Shaping a minibinder against a HmuY family protein

A tryptophan set in a loop is the most distinctive residue of this site on a HmuY family protein from Mucilaginibacter. Tyrosines, histidines, a methionine and several small loop residues supply much of the remaining surface.

The target sequence was: MINIKKLSYRFLLTGLLMPAGYAFSQTSPVKKIQNLNASDKMVYFNLEKGTEVSEADTAKTGWDISFQHTGVIIQSAGEGQIVSETTFDKVDKAPSSGYKKGNQAVPWGSGKGWYAYNMDNHQITPIPGKVIFIHTAAGKYYKLVIDSYYKDGPDGASGNYTFRYSAL

The starting design, a two-helix minibinder of 74 residues, was: SKEEELKKLKKEFKENREDYKNIVKRIQKIAKELAENPEDEKKYIQFLIDAIFQLKRVQKEKEEFVERLKKALQ

In silico complex, binder last:
Amino acid sequence: MINIKKLSYRFLLTGLLMPAGYAFSQTSPVKKIQNLNASDKMVYFNLEKGTEVSEADTAKTGWDISFQHTGVIIQSAGEGQIVSETTFDKVDKAPSSGYKKGNQAVPWGSGKGWYAYNMDNHQITPIPGKVIFIHTAAGKYYKLVIDSYYKDGPDGASGNYTFRYSAL
Amino acid sequence: SKEEELKKLKKEFKENREDYKNIVKRIQKIAKELAENPEDEKKYIQFLIDAIFQLKRVQKEKEEFVERLKKALQ
Repeated sequence: MINIKKLSYRFLLTGLLMPAGYAFSQTSPVKKIQNLNASDKMVYFNLEKGTEVSEADTAKTGWDISFQHTGVIIQSAGEGQIVSETTFDKVDKAPSSGYKKGNQAVPWGSGKGWYAYNMDNHQITPIPGKVIFIHTAAGKYYKLVIDSYYKDGPDGASGNYTFRYSAL
Repeated sequence: SKEEELKKLKKEFKENREDYKNIVKRIQKIAKELAENPEDEKKYIQFLIDAIFQLKRVQKEKEEFVERLKKALQ
């Protein structure tokens, strides 16, 4: 059954809104999460709801991605991949192939996944030009980029993730 | 293929061993720097905690690898 009103709404709004910086022709709004504290316990996050999921609620509330120290783990019922030599802003479509099982999609270790470790100053920094793609168990696609591992900058507490994501 | 699967397992085992060696080196360097910079103790303890969690992950990967090998023997 086709929802004609949804189709008409999209086309009509596109025609009316595009000259004025049309936001409805773009991917979903960018969500920015600041200082998610994963410096101790594993922290579970639901991308669709845009909220943290408590450990006690993980069985009844779905989660898509989790964090613990440098570990970034996509839910094993979903899929993911890291694409290099691109940026969060440049991507407007999810890759059609190349996904790995969620819990294998973001390798651990310096240079292997999302971060580089500097032996001289012991800093953890996101690798420029890498974007994480997530295909959730619910069937949704997201792009995600980690901007910082430290609370409010490199002098702050480690394991405090700042990241951006949006639906594709 | 079975040969490609075996090559993948060998590569993963080698990578796990190398990760372990690198984490041990990281911990040793941080411990030395802590001894040389006692006024920065909180900072270096935080570096050690991060390194220890990475070591725990590497050890967990080794355990998971062993379980995959045991399952393949069935």

All structures and binding outcomes here were computed, not measured. Each candidate was made from the best design so far, called the working design, and only improvements were carried forward.

The first candidate had tyrosine in place of Asp19, which formed a salt bridge from helix 1 to target Lys112, and lysine in place of Arg57, which rested against target Trp108 from helix 2. With these changes, the binder was expected to bind far less tightly. It could not be placed reliably on the target. Losing the salt bridge may have mattered, but neither change was tested alone.

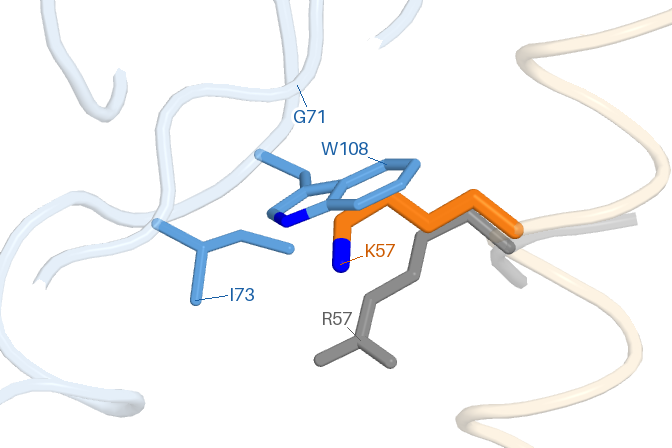
Lysine (orange) in place of Arg57 (gray), laid onto the earlier pose, with target Gly71, Ile73 and Trp108 (blue). Only one of the repeated predictions is pictured each time, with dashes for its possible hydrogen bonds; only those that persist from model to model count as bonds in the text.

On helix 2, tyrosine went in place of Phe53, which touched target Gln68 and His69, and methionine in place of Gln54, which hydrogen-bonded to target Thr70 and Tyr115. The pair was predicted to leave binding about unchanged. Tyr53 bonded to the backbone of target Gln68, while Met54 simply leaned on Tyr115, so polar gains and losses may have cancelled.

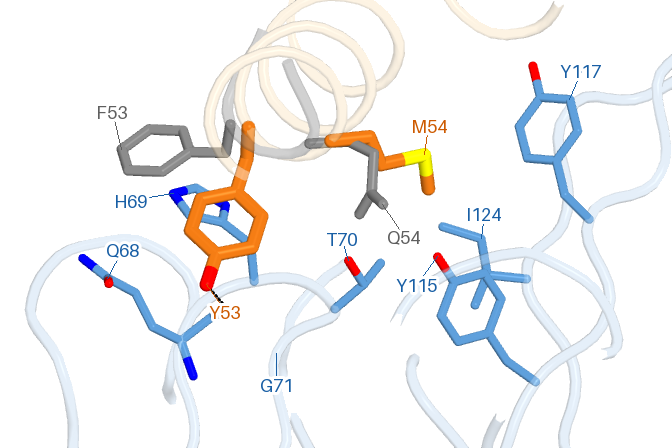
Tyrosine and methionine in place of Phe53 and Gln54, with target Gln68, His69, Thr70 and Tyr115.

Next came arginine in place of Lys56, a helix 2 residue with no lasting target contact. Of the two designs, neither was clearly the better predicted binder. The arginine found no steady partner either.

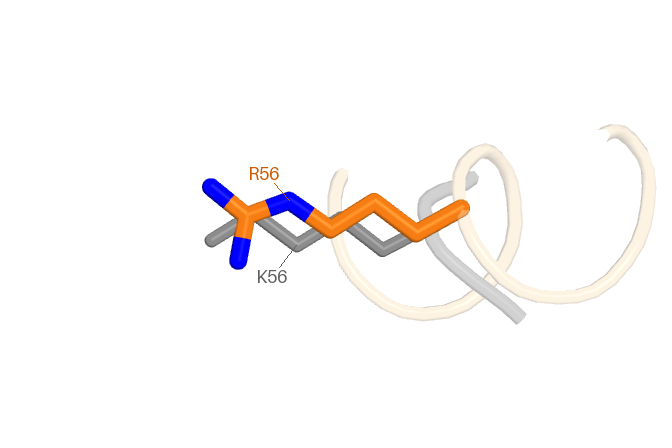
Arginine in place of Lys56, with no target residue close enough to show.

Tyrosine was then put in place of Phe47, whose ring met target His122 from helix 2. Predicted binding improved, and this became the working design. Tyr47 kept the histidine contact, and binder Gln46 gained a hydrogen bond to the backbone of target Ser158, suggesting a partly indirect benefit.

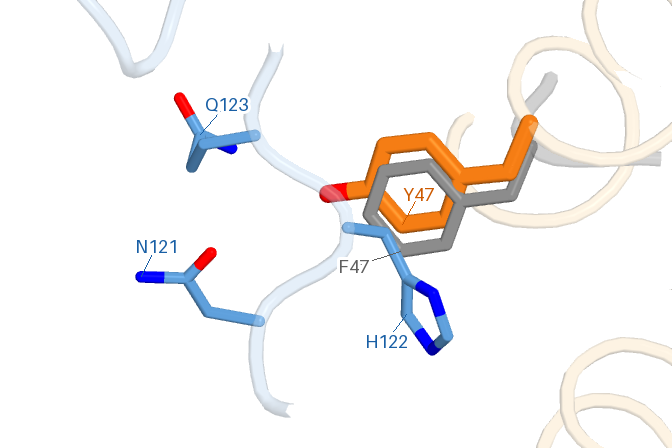
Tyrosine in place of Phe47, with target Asn121, His122 and Gln123.

Another candidate had leucine in place of Arg57, the neighbor of target Trp108. Its modelled binding was about as strong as the working design's. Leucine also lay against the tryptophan, as binder Ile23 now did, so that contact apparently needed no positive charge.

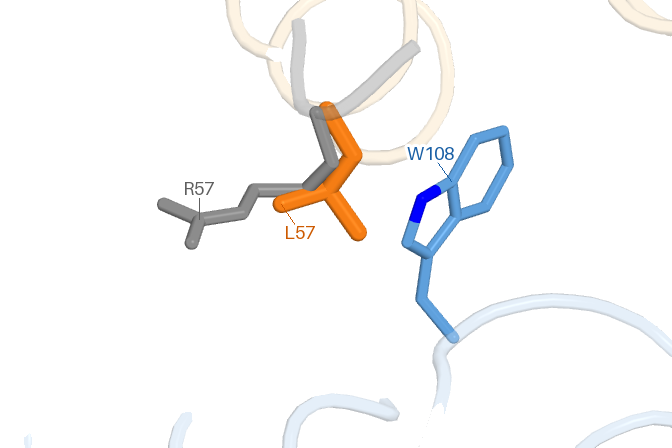
Leucine in place of Arg57, beside target Trp108.

Valine in place of Lys29, which touched target Met119 and His122 from helix 1, came with asparagine in place of Asp50, which hydrogen-bonded to target Tyr149 from helix 2. Set against the working design, computed binding was far inferior. Val29 kept only the Met119 contact, while Asn50 bonded to target Tyr149 and Ser158. The lost histidine contact or either lost charge could have been responsible.

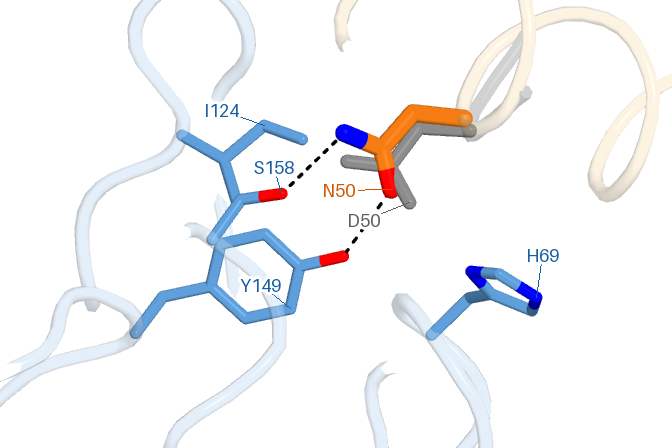
Asparagine in place of Asp50, with target His69, Ile124, Tyr149 and Ser158.

With asparagine in place of Tyr47, the ring against target His122, the binder was expected to bind less tightly. Asn47 still reached the histidine, but binder Gln46 lost its bond to target Ser158. A small amide probably supported this region less well than a broad ring.

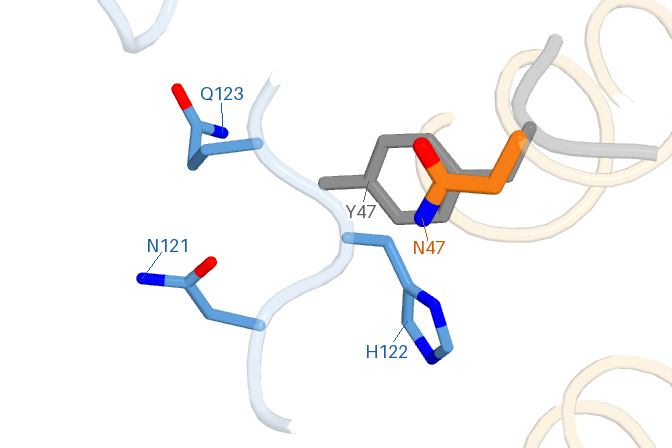
Asparagine in place of Tyr47, with target Asn121, His122 and Gln123.

Methionine in place of Tyr47, at the same contact, was predicted to make a poorer binder. Again target His122 was touched and the bond from binder Gln46 to target Ser158 disappeared. Flexible nonpolar bulk seemed no substitute for tyrosine.

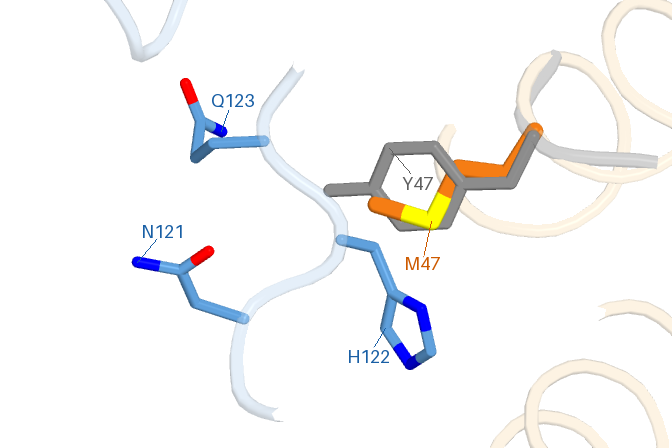
Methionine in place of Tyr47, with target Asn121, His122 and Gln123.

Tyrosine was tried in place of Gln54, which by now only grazed target Thr70, Trp108, Gly109 and Tyr115. Of the two designs, the better predicted binder was the candidate, and it was carried forward. Tyr54 settled against target Trp108 and Gly109. Filling that space apparently outweighed two losses, the bond from binder Gln46 to target Ser158 and the contact of binder Phe53 with target Gly71.

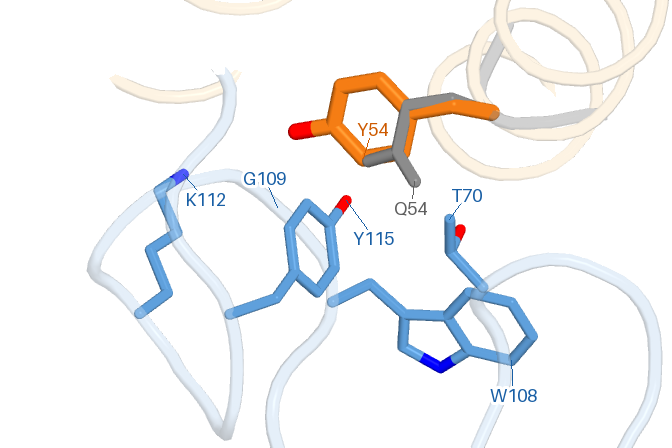
Tyrosine in place of Gln54, with target Thr70, Trp108, Gly109 and Tyr115.

The next candidate had phenylalanine in place of Arg26, which lay on target Tyr117 and Met119 from helix 1, and methionine in place of Gln46, which brushed the target loop from Gly156 to Ser158. Predicted binding deteriorated sharply. No dependable arrangement of the complex emerged, so contacts could not explain the loss or assign it to either change.

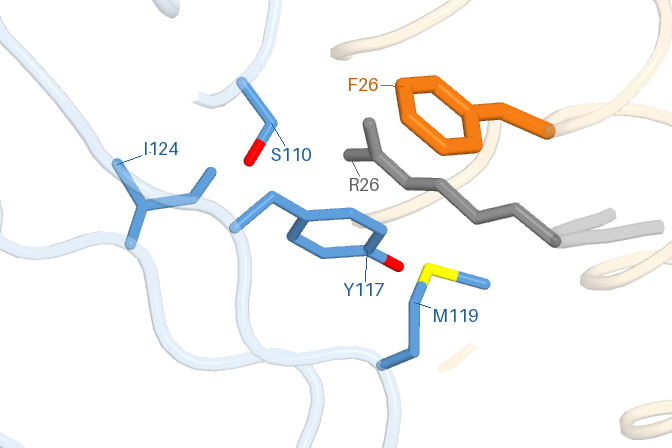
Phenylalanine in place of Arg26, with target Ser110, Tyr117, Met119 and Ile124.

Aspartate then went in place of Arg57, still against target Trp108. Modelled binding was stronger, and the change was kept. Asp57 retained the tryptophan contact and hydrogen-bonded to target Thr70 and Tyr115, whose hydroxyls probably suited a short carboxylate. The whole binder also shifted. Its Ile23 met target Tyr117 and Met119, and its Arg26 bonded to the Met119 backbone, while its Lys29 left Met119 and its Asp50 lost bonds to target His69 and Tyr149.

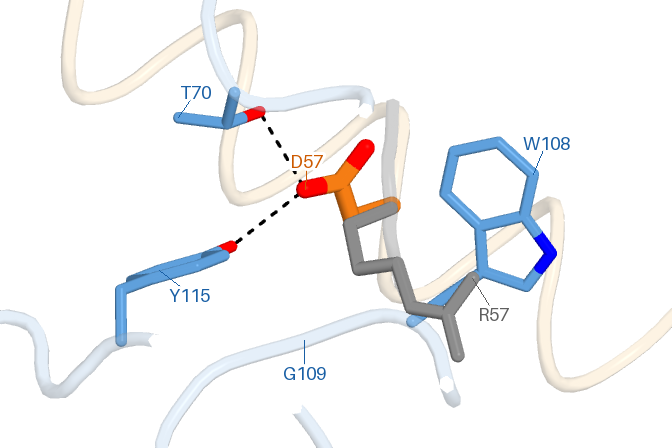
Aspartate in place of Arg57, with the old binder laid onto the new pose near target Thr70, Trp108 and Tyr115.

Farther along helix 2, arginine was put in place of Lys60, which also touched target Trp108. Computed binding was practically indistinguishable from the working design's. Both long, positive side chains made the same contact, which likely explained the tie.

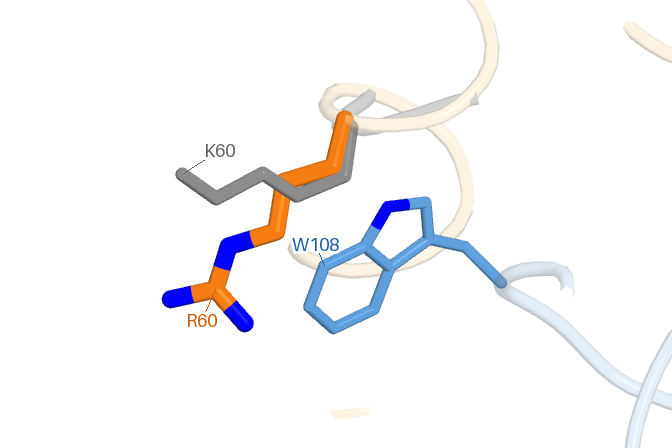
Arginine in place of Lys60, beside target Trp108.

Alanine in place of Phe53, then resting on target His69, was paired with valine in place of Ala72, a helix 2 residue without a steady target partner. With both, the binder was expected to bind more tightly, and both entered the working design. Ala53 only skimmed target His69 and Thr70, and Val72 stayed unengaged. Binder Asp50 gained a bond to target Tyr150, while binder Arg26 left target Tyr117. Removing the ring may have let the helix settle differently, though the two changes were never separated.

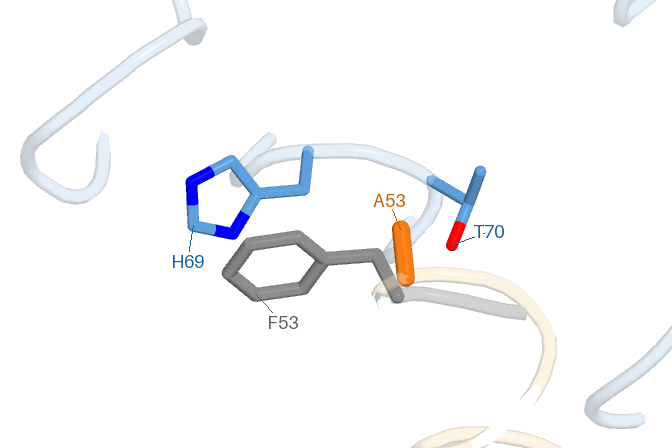
Alanine in place of Phe53, with target His69 and Thr70.

Tyrosine was next tried in place of Gln46, which now hydrogen-bonded to the backbone of target Gly156 and Ser158 and touched Ala157. Of the two, the working design was by far the better predicted binder. Tyr46 held no stable contact, presumably because a bulky ring could not reproduce the amide's bonds to this loop.

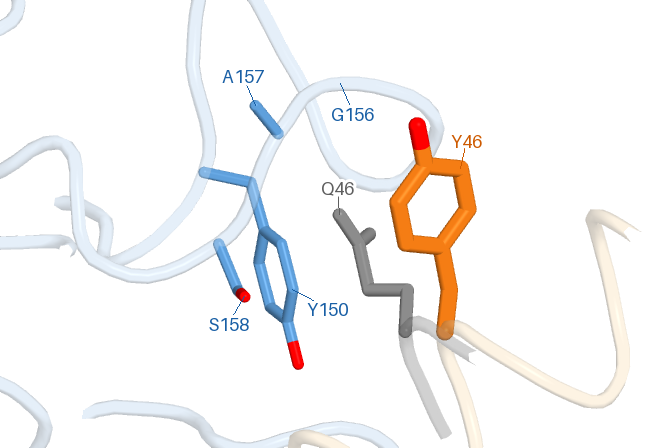
Tyrosine in place of Gln46, with target Tyr150, Gly156, Ala157 and Ser158.

For asparagine in place of Gln46, at the same loop, predicted binding deteriorated. Asn46 had no steady hold on the target. It offered the same amide on a chain one carbon shorter, so reach seemed to matter as well as chemistry.

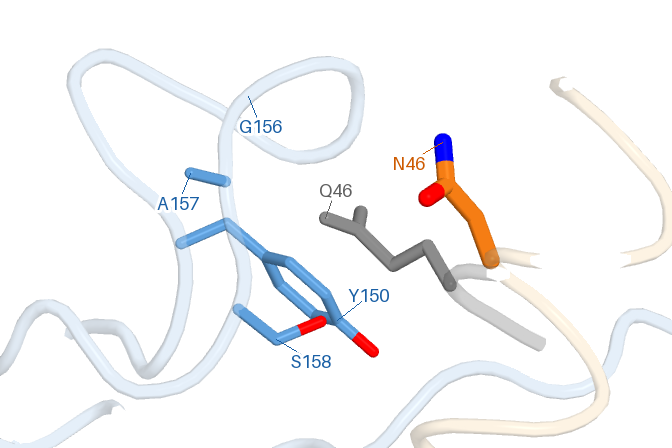
Asparagine in place of Gln46, with target Tyr150, Gly156, Ala157 and Ser158.

Threonine went in place of Ala53, which scarcely reached target His69 and Thr70. Modelled binding was weaker than in the working design, even though Thr53 pressed against target Thr70. Its branched side chain may have crowded that spot or suited the helix less well.

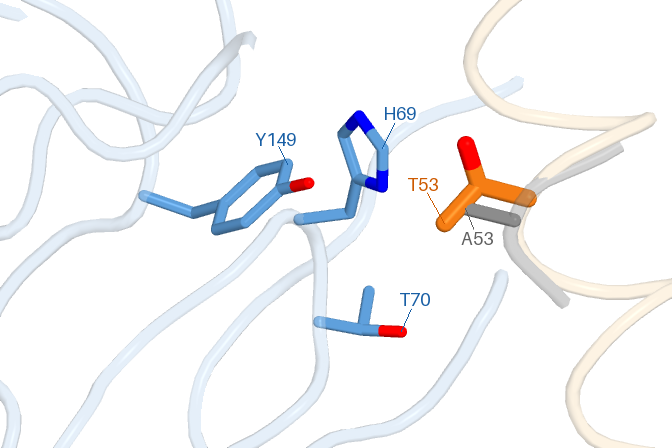
Threonine in place of Ala53, with target His69, Thr70 and Tyr149.

Valine was put in place of Glu64, which hydrogen-bonded to target Trp108 from helix 2. Set against the working design, computed binding was much the same. Val64 only brushed the tryptophan, suggesting that the bond had contributed little.

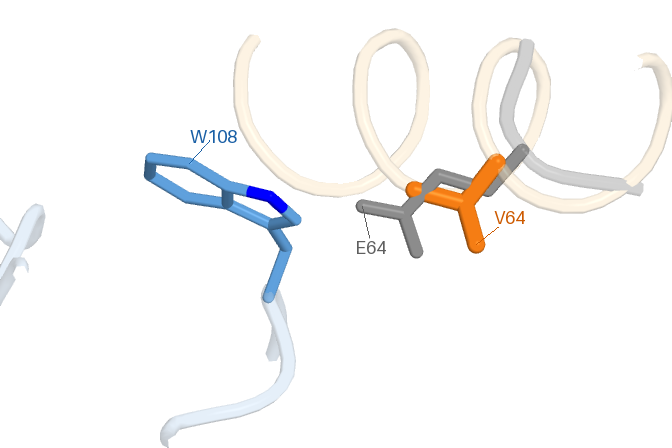
Valine in place of Glu64, beside target Trp108.

The best design overall carried Tyr47, Ala53, Tyr54, Asp57 and Val72. Its interface was modelled with confidence, and it was predicted to bind far better than the start.

Its sequence was: SKEEELKKLKKEFKENREDYKNIVKRIQKIAKELAENPEDEKKYIQYLIDAIAYLKDVQKEKEEFVERLKKVLQ

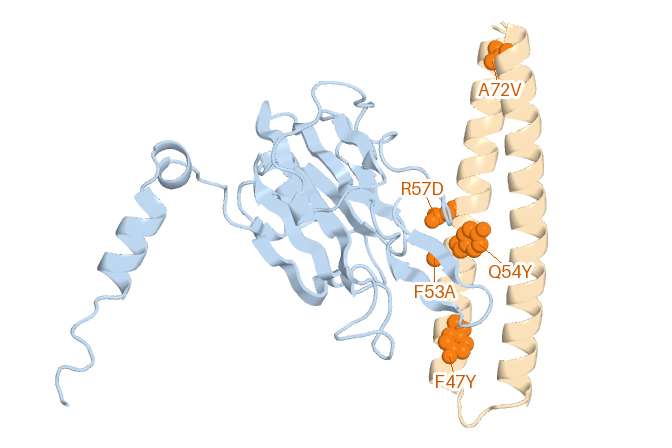
The final complex, with the target pale blue, the binder pale orange and side chains that differ from the start as orange spheres.

The predictions favored an interface carried mainly by binder helix 2. They preferred glutamine at 46, long enough to bond to the backbone of target Gly156 and Ser158, and tyrosine at 47 against target His122. A second tyrosine at 54 fitted among target Gly109, Ser110, Tyr115 and Tyr117, and aspartate at 57 bonded to target Thr70 and Tyr115 beside Trp108. Alanine was favored at 53. Binder Asp50 added bonds to target Tyr150 and Ser158, while Ile23, Arg26 and Ile30 of helix 1 covered target Tyr117, Met119 and His122.

Binder positions 56, 60 and 64 tolerated the changes tried. The predictions disfavored a ring or a shorter amide at 46, asparagine or methionine at 47, and threonine at 53. They also suggested caution in removing the binder's charges at 19, 26, 29 and 50, although each was changed only alongside another residue.